The site on GldH, a gliding motility-associated lipoprotein from Prevotella, poses a mixed chemical problem. It consists largely of loops, where hydrophobic side chains lie among arginines and exposed backbone groups, so a binder has to cover nonpolar surface while giving the polar groups partners in place of water.

Target sequence: MLILMAAQLVLTGCSRQTVYSHYENIGTEGWERRDSVAYVVPVRKGGTFEEEVGIRSTRIYPYMNIALIVSQEAQPSGAHRQDTVYMNLTDEKGHGEGEGVSYRQLTAPVSRIQLQDGDTLRVSIRHYMHRENLPGIKDVGFSMTRADEG

Starting minibinder, 92 residues: SAFDSFGPGNQPPSAAYYMRVLAEMKAEWPGTDPALYERMEATIRRMKGVQEILEGLEDDDPLAEFYRERYRELLDEIVGFMIEIEQRNANQ

Folding the sequences together gives this model.
């Protein structure tokens, strides 16, 4: 009985409720530094959320990593923040990291955010790479998972 | 070394990485114009030479940014070859 209870607690503790997940395509002409990718997240029930960004890249992508600027604002509560997120897209020897045959898909944490009932969270993501027009990014994603309430 | 200090989130892959990409593209699309593969390979070999120079320089060497800029130029050429190869084979 005790082992079964521990196994159930572990399984429950590993399960998280995703409340938003969306990937926006980047055109084949590349991702301009000035072009933000936008996400609008209506929040019915408030709480604490874990946030992630995702990148699908191709072998054309010219860097071992990527820097993103993630800006967020919630209305009407007024919560806001800006984060710079760094992701490694290859290993130390230059091998690709991530999953997929034609695209590499990686995610990275952004932050934890407190949101109130009825908030709308507006998120924008732009790249912060040296290159003005960034080739080889297939799409960019944002996701939110409700944190355990304890 | 000066090769490891392009800046956070801006570190380019090595020349060895692009040699592996070239080999993969040739295996995937062996019918693509061999002159295009030859030019890509030549550019990667020049990139390797610049990489070796950067690996011998301190991060703040007066010549580091000159060779980092040369590396970026070669990277742009290689990206151009890769886009061309993929475009030619996407239409088949």
């Amino acid at each position: 009985m005790l082992i079964l209870m521990a196994a159930q607690l572990v399984l429950t503790g590993c399960s998280r409720q995703t409340v938003y997940s969306h990937y926006e395509n980047i055109g084949t002409e590349g991702w301009e530094r000035r072009d933000s990718v936008a996400y609008v997240v209506p929040v019915r029930k408030g709480g604490t959320f874990e946030e992630e960004v995702g990148i699908r890249s191709t072998r054309i992508y010219p860097y071992m990593n990527i820097a993103l600027i993630v800006s967020q604002e919630a209305q009407p509560s007024g919560a806001h923040r800006q984060d710079t997120v760094y992701m490694n897209l290859t290993d130390e020897k230059g091998h690709g990291e991530g999953e997929g045959v034609s695209y590499r898909q990686l995610t990275a944490p952004v932050s934890r955010i407190q949101l109130q009932d009825g908030d709308t969270l507006r998120v924008s993501i732009r790249h912060y790479m040296h290159r003005e027009n960034l080739p080889g990014i297939k799409d960019v994603g944002f996701s939110m998972t409700r944190a355990d309430e304890g | 070394s000066a090769f490891d200090s392009f800046g956070p989130g801006n570190q380019p892959p090595s020349a060895a990485y692009y040699m592996r990409v070239l080999a993969e593209m040739k295996a995937e699309w062996p019918g693509t114009d061999p002159a295009l593969y030859e030019r890509m390979e030549a550019t990667i070999r020049r990139m390797k030479g610049v990489q070796e120079i950067l690996e011998g320089l301190e991060d703040d060497d007066p010549l580091a940014e000159f060779y980092r800029e040369r590396y970026r130029e070669l990277l742009d050429e290689i990206v151009g070859f890769m886009i061309e190869i993929e475009q030619r084979n996407a239409n088949q």

Every structure and effect described here comes from prediction, and none from a binding experiment.

In the starting model, the binder's N-terminal loop runs along target P62 to N65, while helices 1 and 3 meet target R59, I60 and R131. Each candidate is a mutation of the incumbent, the best design so far, and is judged against it.

## Candidate 1: M82→Q

M82→Q, in binder helix 3, has a neutral predicted effect. Methionine lies against target R59 and I60, whereas the similarly long but polar glutamine keeps only I60. Elsewhere, binder L75 picks up target Y63 and binder V79 picks up target P62, which may offset the loss. The starting design remains the incumbent.

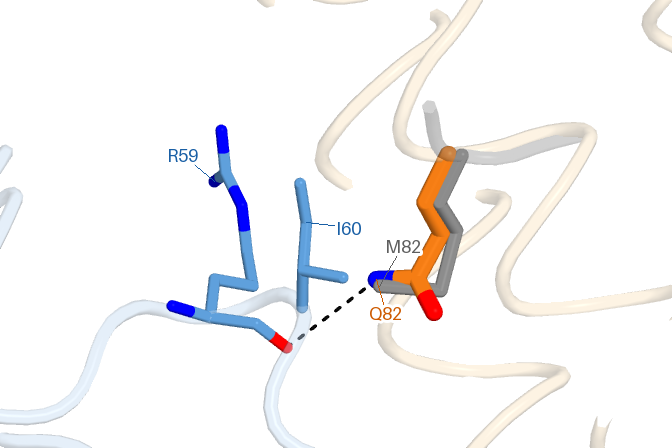
Binder M82→Q beside target R59 and I60, with the old side chain gray, the new one orange and the target residues blue. Each close-up shows one of several predicted models, with close polar atoms joined by dashes; only those that persist from model to model count as bonds in the text.

## Candidate 2: M82→A

For M82→A, the predicted effect is positive. Alanine also gives up target R59 and keeps I60, but this time binder Y18, on helix 1, gains hydrogen bonds to the backbone of target I60 and Y61. Binder E86 loses its contact with target I60.

Since glutamine brought no benefit, small size is the likely advantage: it may let the helices settle so that Y18 reaches the target backbone. M82→A is carried forward.

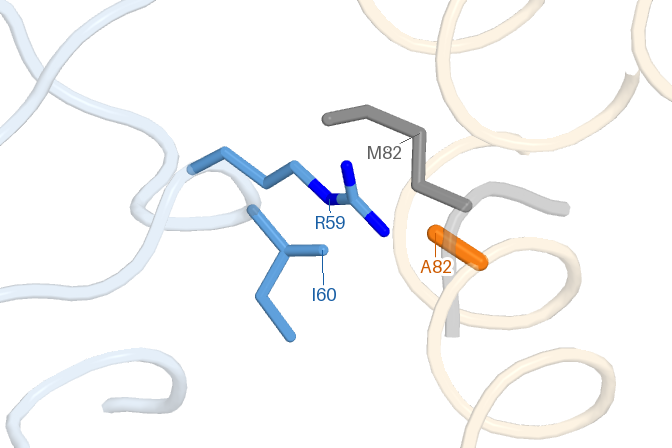
Binder M82→A with target R59 and I60.

## Candidate 3: Y18→F

The predicted effect of Y18→F, in binder helix 1, is negative. Phenylalanine keeps the ring but lacks the hydroxyl that bonds to the backbone of target I60 and Y61, and it finds no lasting contact of its own. Binder Q11 also stops resting on target M64. This suggests that the current incumbent depends on the hydroxyl to hold the target loop, and tyrosine stays.

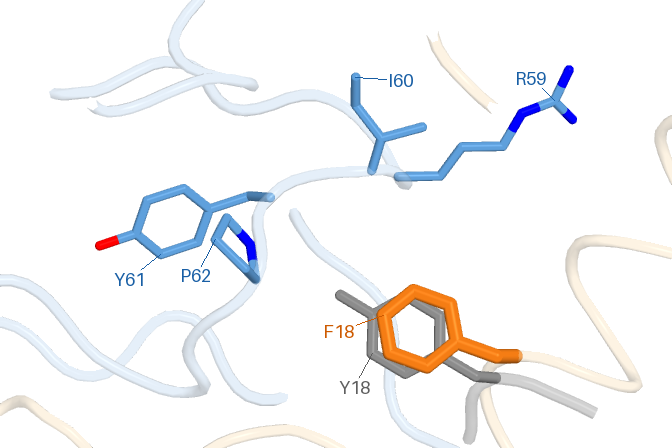
Binder Y18→F next to target R59, I60, Y61 and P62.

## Candidate 4: E24→V

E24→V, further along binder helix 1, has a negative predicted effect and is dropped. Glutamate forms a salt bridge with target R59, which valine only grazes. The lost charge pair may matter in this incumbent, but valine is also branched at its β carbon and poorly suited to a helix. This candidate cannot separate the two explanations.

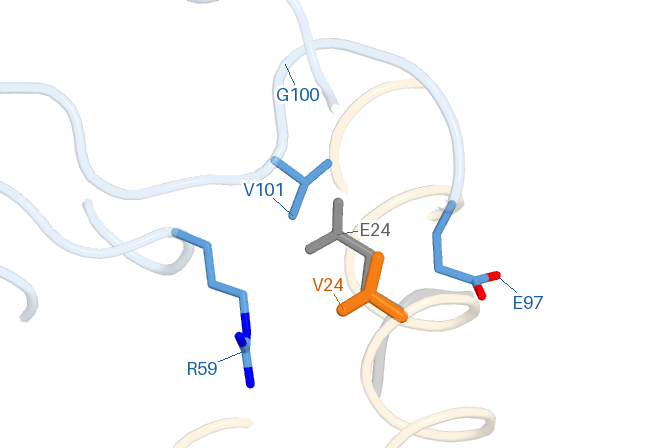
Binder E24→V with target R59, E97, G100 and V101.

## Candidate 5: P13→M

With P13→M, in the binder's N-terminal loop, the predicted effect is large and positive. Methionine covers target P62, Y63 and M64 as proline did, and adds a hydrogen bond between its own backbone and that of P62. Proline has no amide hydrogen to donate, so replacing it gives the carbonyl of target P62 a partner that this position could not offer before.

The neighboring binder residues engage further: N10 meets target M129, Q11 makes a backbone hydrogen bond to target N65, and P12 rests on target Y63. Binder Y18 loses its bond to target Y61 but keeps the one to I60.

Better backbone pairing plausibly explains the gain, although the methionine side chain may contribute too. The new incumbent carries P13→M/M82→A.

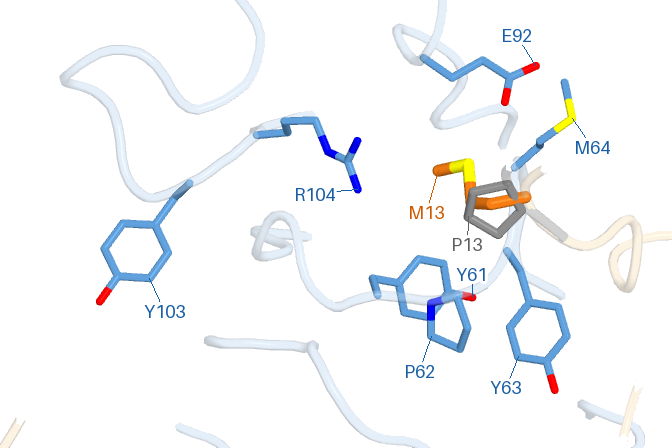
Binder P13→M among target Y61, P62, Y63, M64 and nearby residues.

## Candidate 6: P8→K

P8→K, earlier in the same binder loop, is neutral in the prediction. Lysine leans on target Y86 just as proline does, perhaps because its methylene chain offers the ring a comparable nonpolar surface. No salt bridge appears for the added charge, and the incumbent stands.

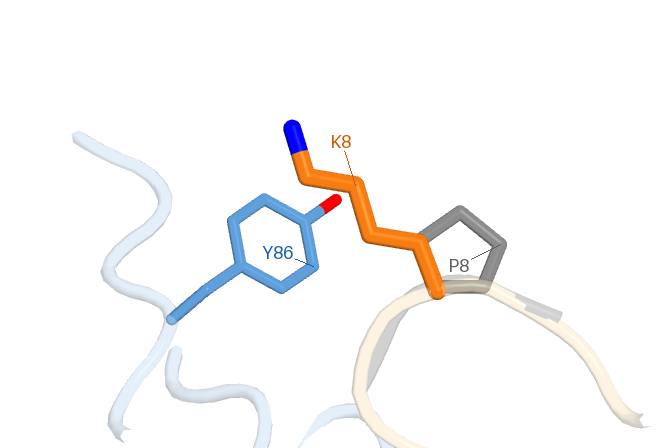
Binder P8→K beside target Y86.

## Candidate 7: P8→I

The prediction for P8→I shows no real change. Isoleucine takes over the contact with target Y86 and adds nothing else. With cyclic, charged and branched side chains faring alike, this contact seems undemanding, and removing a loop proline is evidently no benefit in itself. Binder P8 is retained.

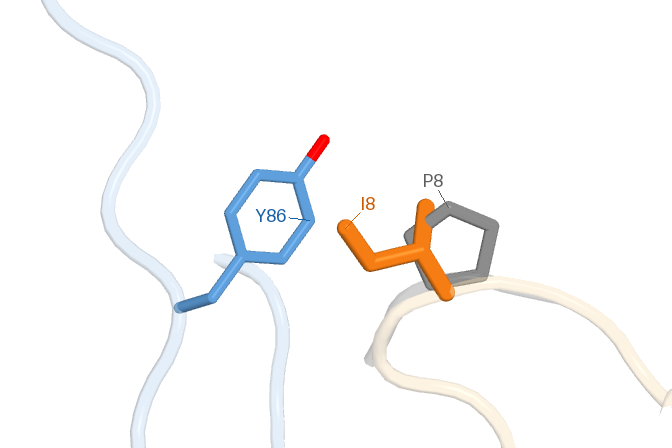
Binder P8→I beside target Y86.

## Candidate 8: E24→A

E24→A has a neutral predicted effect and is not adopted. The salt bridge to target R59 disappears, alanine hardly reaches that arginine, and binder V21 loses contact with it too. The bridge therefore appears dispensable in this incumbent. The earlier penalty for valine could reflect its poorer fit to a helix, or a greater reliance on the bridge before P13→M.

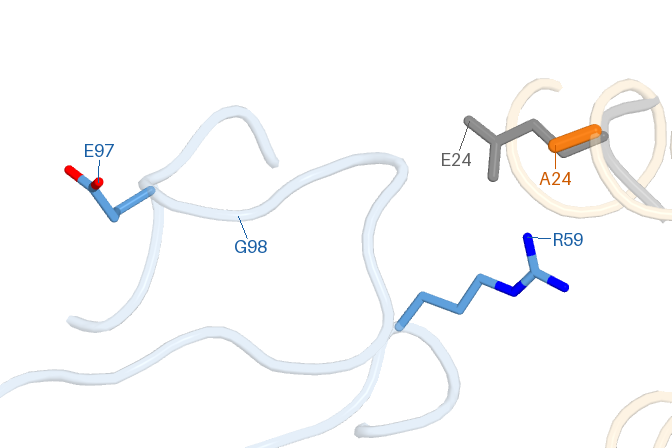
Binder E24→A with target R59, E97 and G98.

## Candidate 9: G9→L

For G9→L, in the binder loop, the predicted effect is neutral. Glycine only skims the target around N65, Y86 and M129, while leucine sits against target Y86 and H130. Binder F3 also reaches target E92.

In exchange, binder P8 leaves target Y86, and the hydrogen bonds to target N65 are reshuffled: those from the backbones of binder N10 and Q11 give way to bonds from the P8 backbone and the Q11 side chain. The added bulk seems merely to trade contacts, and glycine stays.

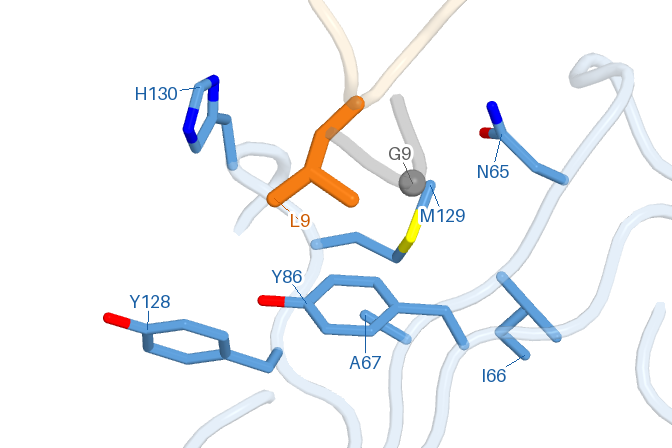
Binder G9→L amid target residues including N65, Y86, M129 and H130.

## Candidate 10: E24→M

E24→M leaves the prediction essentially level, so the incumbent holds. Methionine replaces the salt bridge to target R59 with a glancing contact. Binder F3 and the S14 backbone engage target E92, and binder Q11 gains a hydrogen bond to target N65. Meanwhile binder P8, P12 and M25 lose target Y86, Y63 and R59, respectively. As with alanine, an uncharged residue that suits a helix is tolerated here.

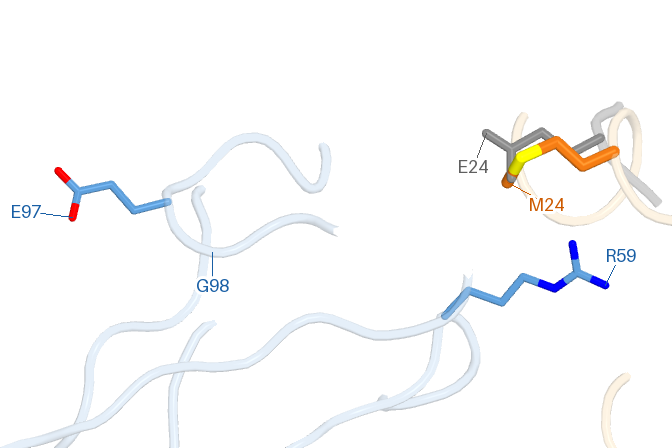
Binder E24→M with target R59, E97 and G98.

## Candidate 11: Y18→E

The predicted effect of Y18→E is neutral. Tyrosine bonds to the backbone of target I60 and lies against P62, whereas glutamate only brushes P62. The contacts do not explain why this loss is tolerated when Y18→F was not. The incumbents differ, however, and the loop containing M13 may now make binder position 18 less important. Tyrosine is kept.

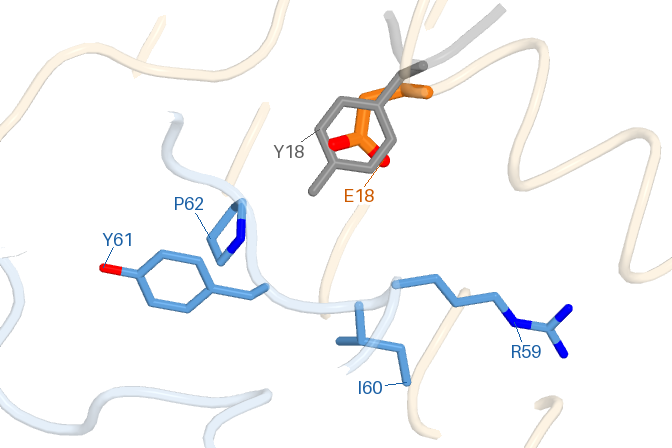
Binder Y18→E next to target R59, I60, Y61 and P62.

## Candidate 12: R20→V

R20→V, in binder helix 1, makes no appreciable predicted difference. Arginine is at the fringe of target K93 and G94, and valine has no consistent partner. Binder Q11 gains a hydrogen bond to target N65 as binder P12 slips off target Y63. The position looks peripheral, and the mutation is set aside.

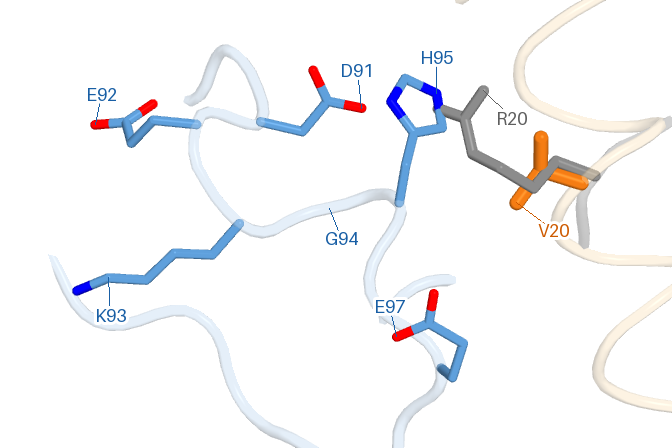
Binder R20→V near the target stretch from D91 to H95, with E97.

## Candidate 13: S14→N

With S14→N, in the binder loop, the predicted effect is neutral. Neither serine nor asparagine holds a persistent contact with the target, so the longer polar side chain apparently has nothing to work with, even next to binder M13. The incumbent is unchanged.

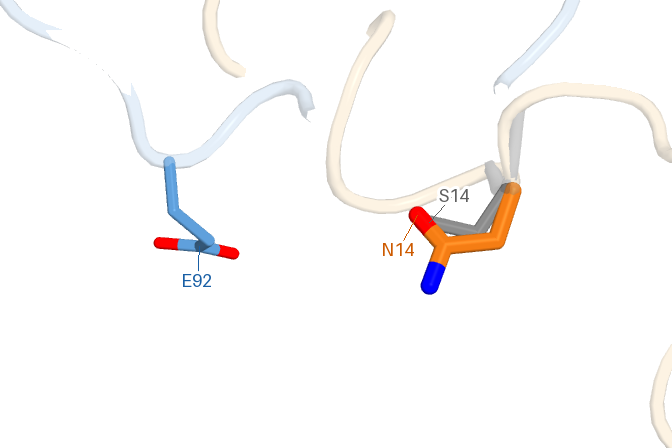
Binder S14→N with target E92.

## Candidate 14: I83→Q

I83→Q, in binder helix 3, comes out neutral in the prediction. Glutamine maintains isoleucine's contact with target I60, possibly through its methylene groups. A fully hydrophobic side chain seems unnecessary here, but nothing is gained and isoleucine remains.

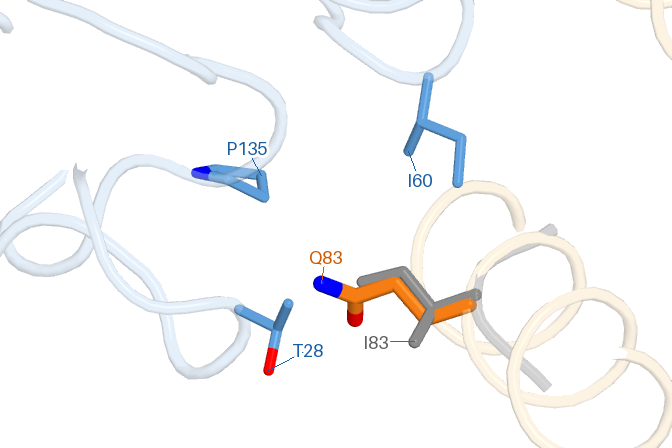
Binder I83→Q with target T28, I60 and P135.

## Candidate 15: V21→D

V21→D, in binder helix 1, has a neutral predicted effect. Valine's nonpolar contact with target R59 becomes a salt bridge, binder Q11 engages target N65 more fully, and binder L75 meets target Y63. However, binder Y17 and Y18 lose their hydrogen bonds to the backbone of target R59 and I60, and Y18 comes off target P62. The gains and losses may cancel, particularly as other binder carboxylates already serve this arginine. The mutation is not kept.

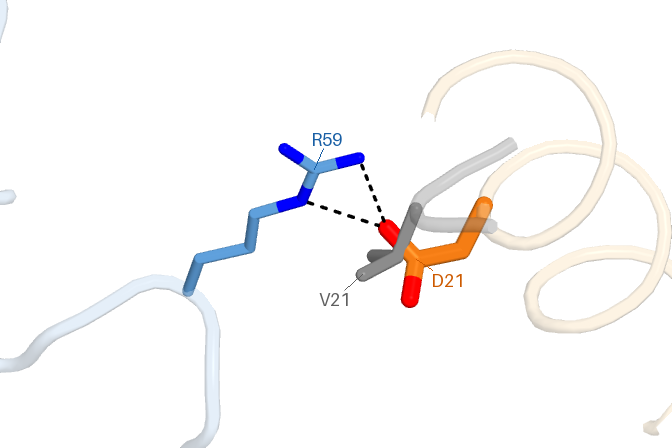
Binder V21→D beside target R59.

## The resulting design

The best design overall is candidate 5, carrying P13→M/M82→A. Relative to the start, the predicted effect is large and positive, and the interface is modelled with confidence.

Final sequence: SAFDSFGPGNQPMSAAYYMRVLAEMKAEWPGTDPALYERMEATIRRMKGVQEILEGLEDDDPLAEFYRERYRELLDEIVGFAIEIEQRNANQ

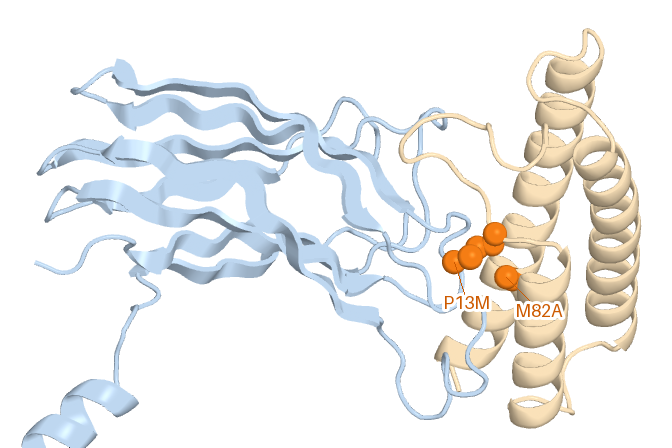
The whole final complex, with the target pale blue, the binder pale orange and the side chains of P13→M/M82→A as orange spheres.

## What the predictions favor

Above all, the predictions favor a binder loop that pairs its backbone with target P62 to N65. Binder N10, Q11 and M13 supply these hydrogen bonds. Position 13 appears to need a free backbone NH, with a side chain able to lie across target P62, Y63 and M64, though methionine is the only replacement tried.

At binder position 82, against target I60, small alanine is preferred to methionine or glutamine. Binder Y17 and Y18 offer hydroxyls to the backbone of target R59 and I60, and nonpolar binder L75 and V79 cover target P62. Binder E24, E28 and E86 pair with target R59, and binder D76 with target R131. Of these supporting residues only Y18 and E24 are tested, and each tolerates the replacements tried once M13 is present.

The predictions argue against proline at binder position 13 and, on evidence from before P13→M, against phenylalanine at 18 and valine at 24. The substitutions tried at binder positions 8, 9, 14, 20, 21 and 83 bring no predicted gain, and extra bulk or another salt bridge is not expected to help where it displaces existing contacts.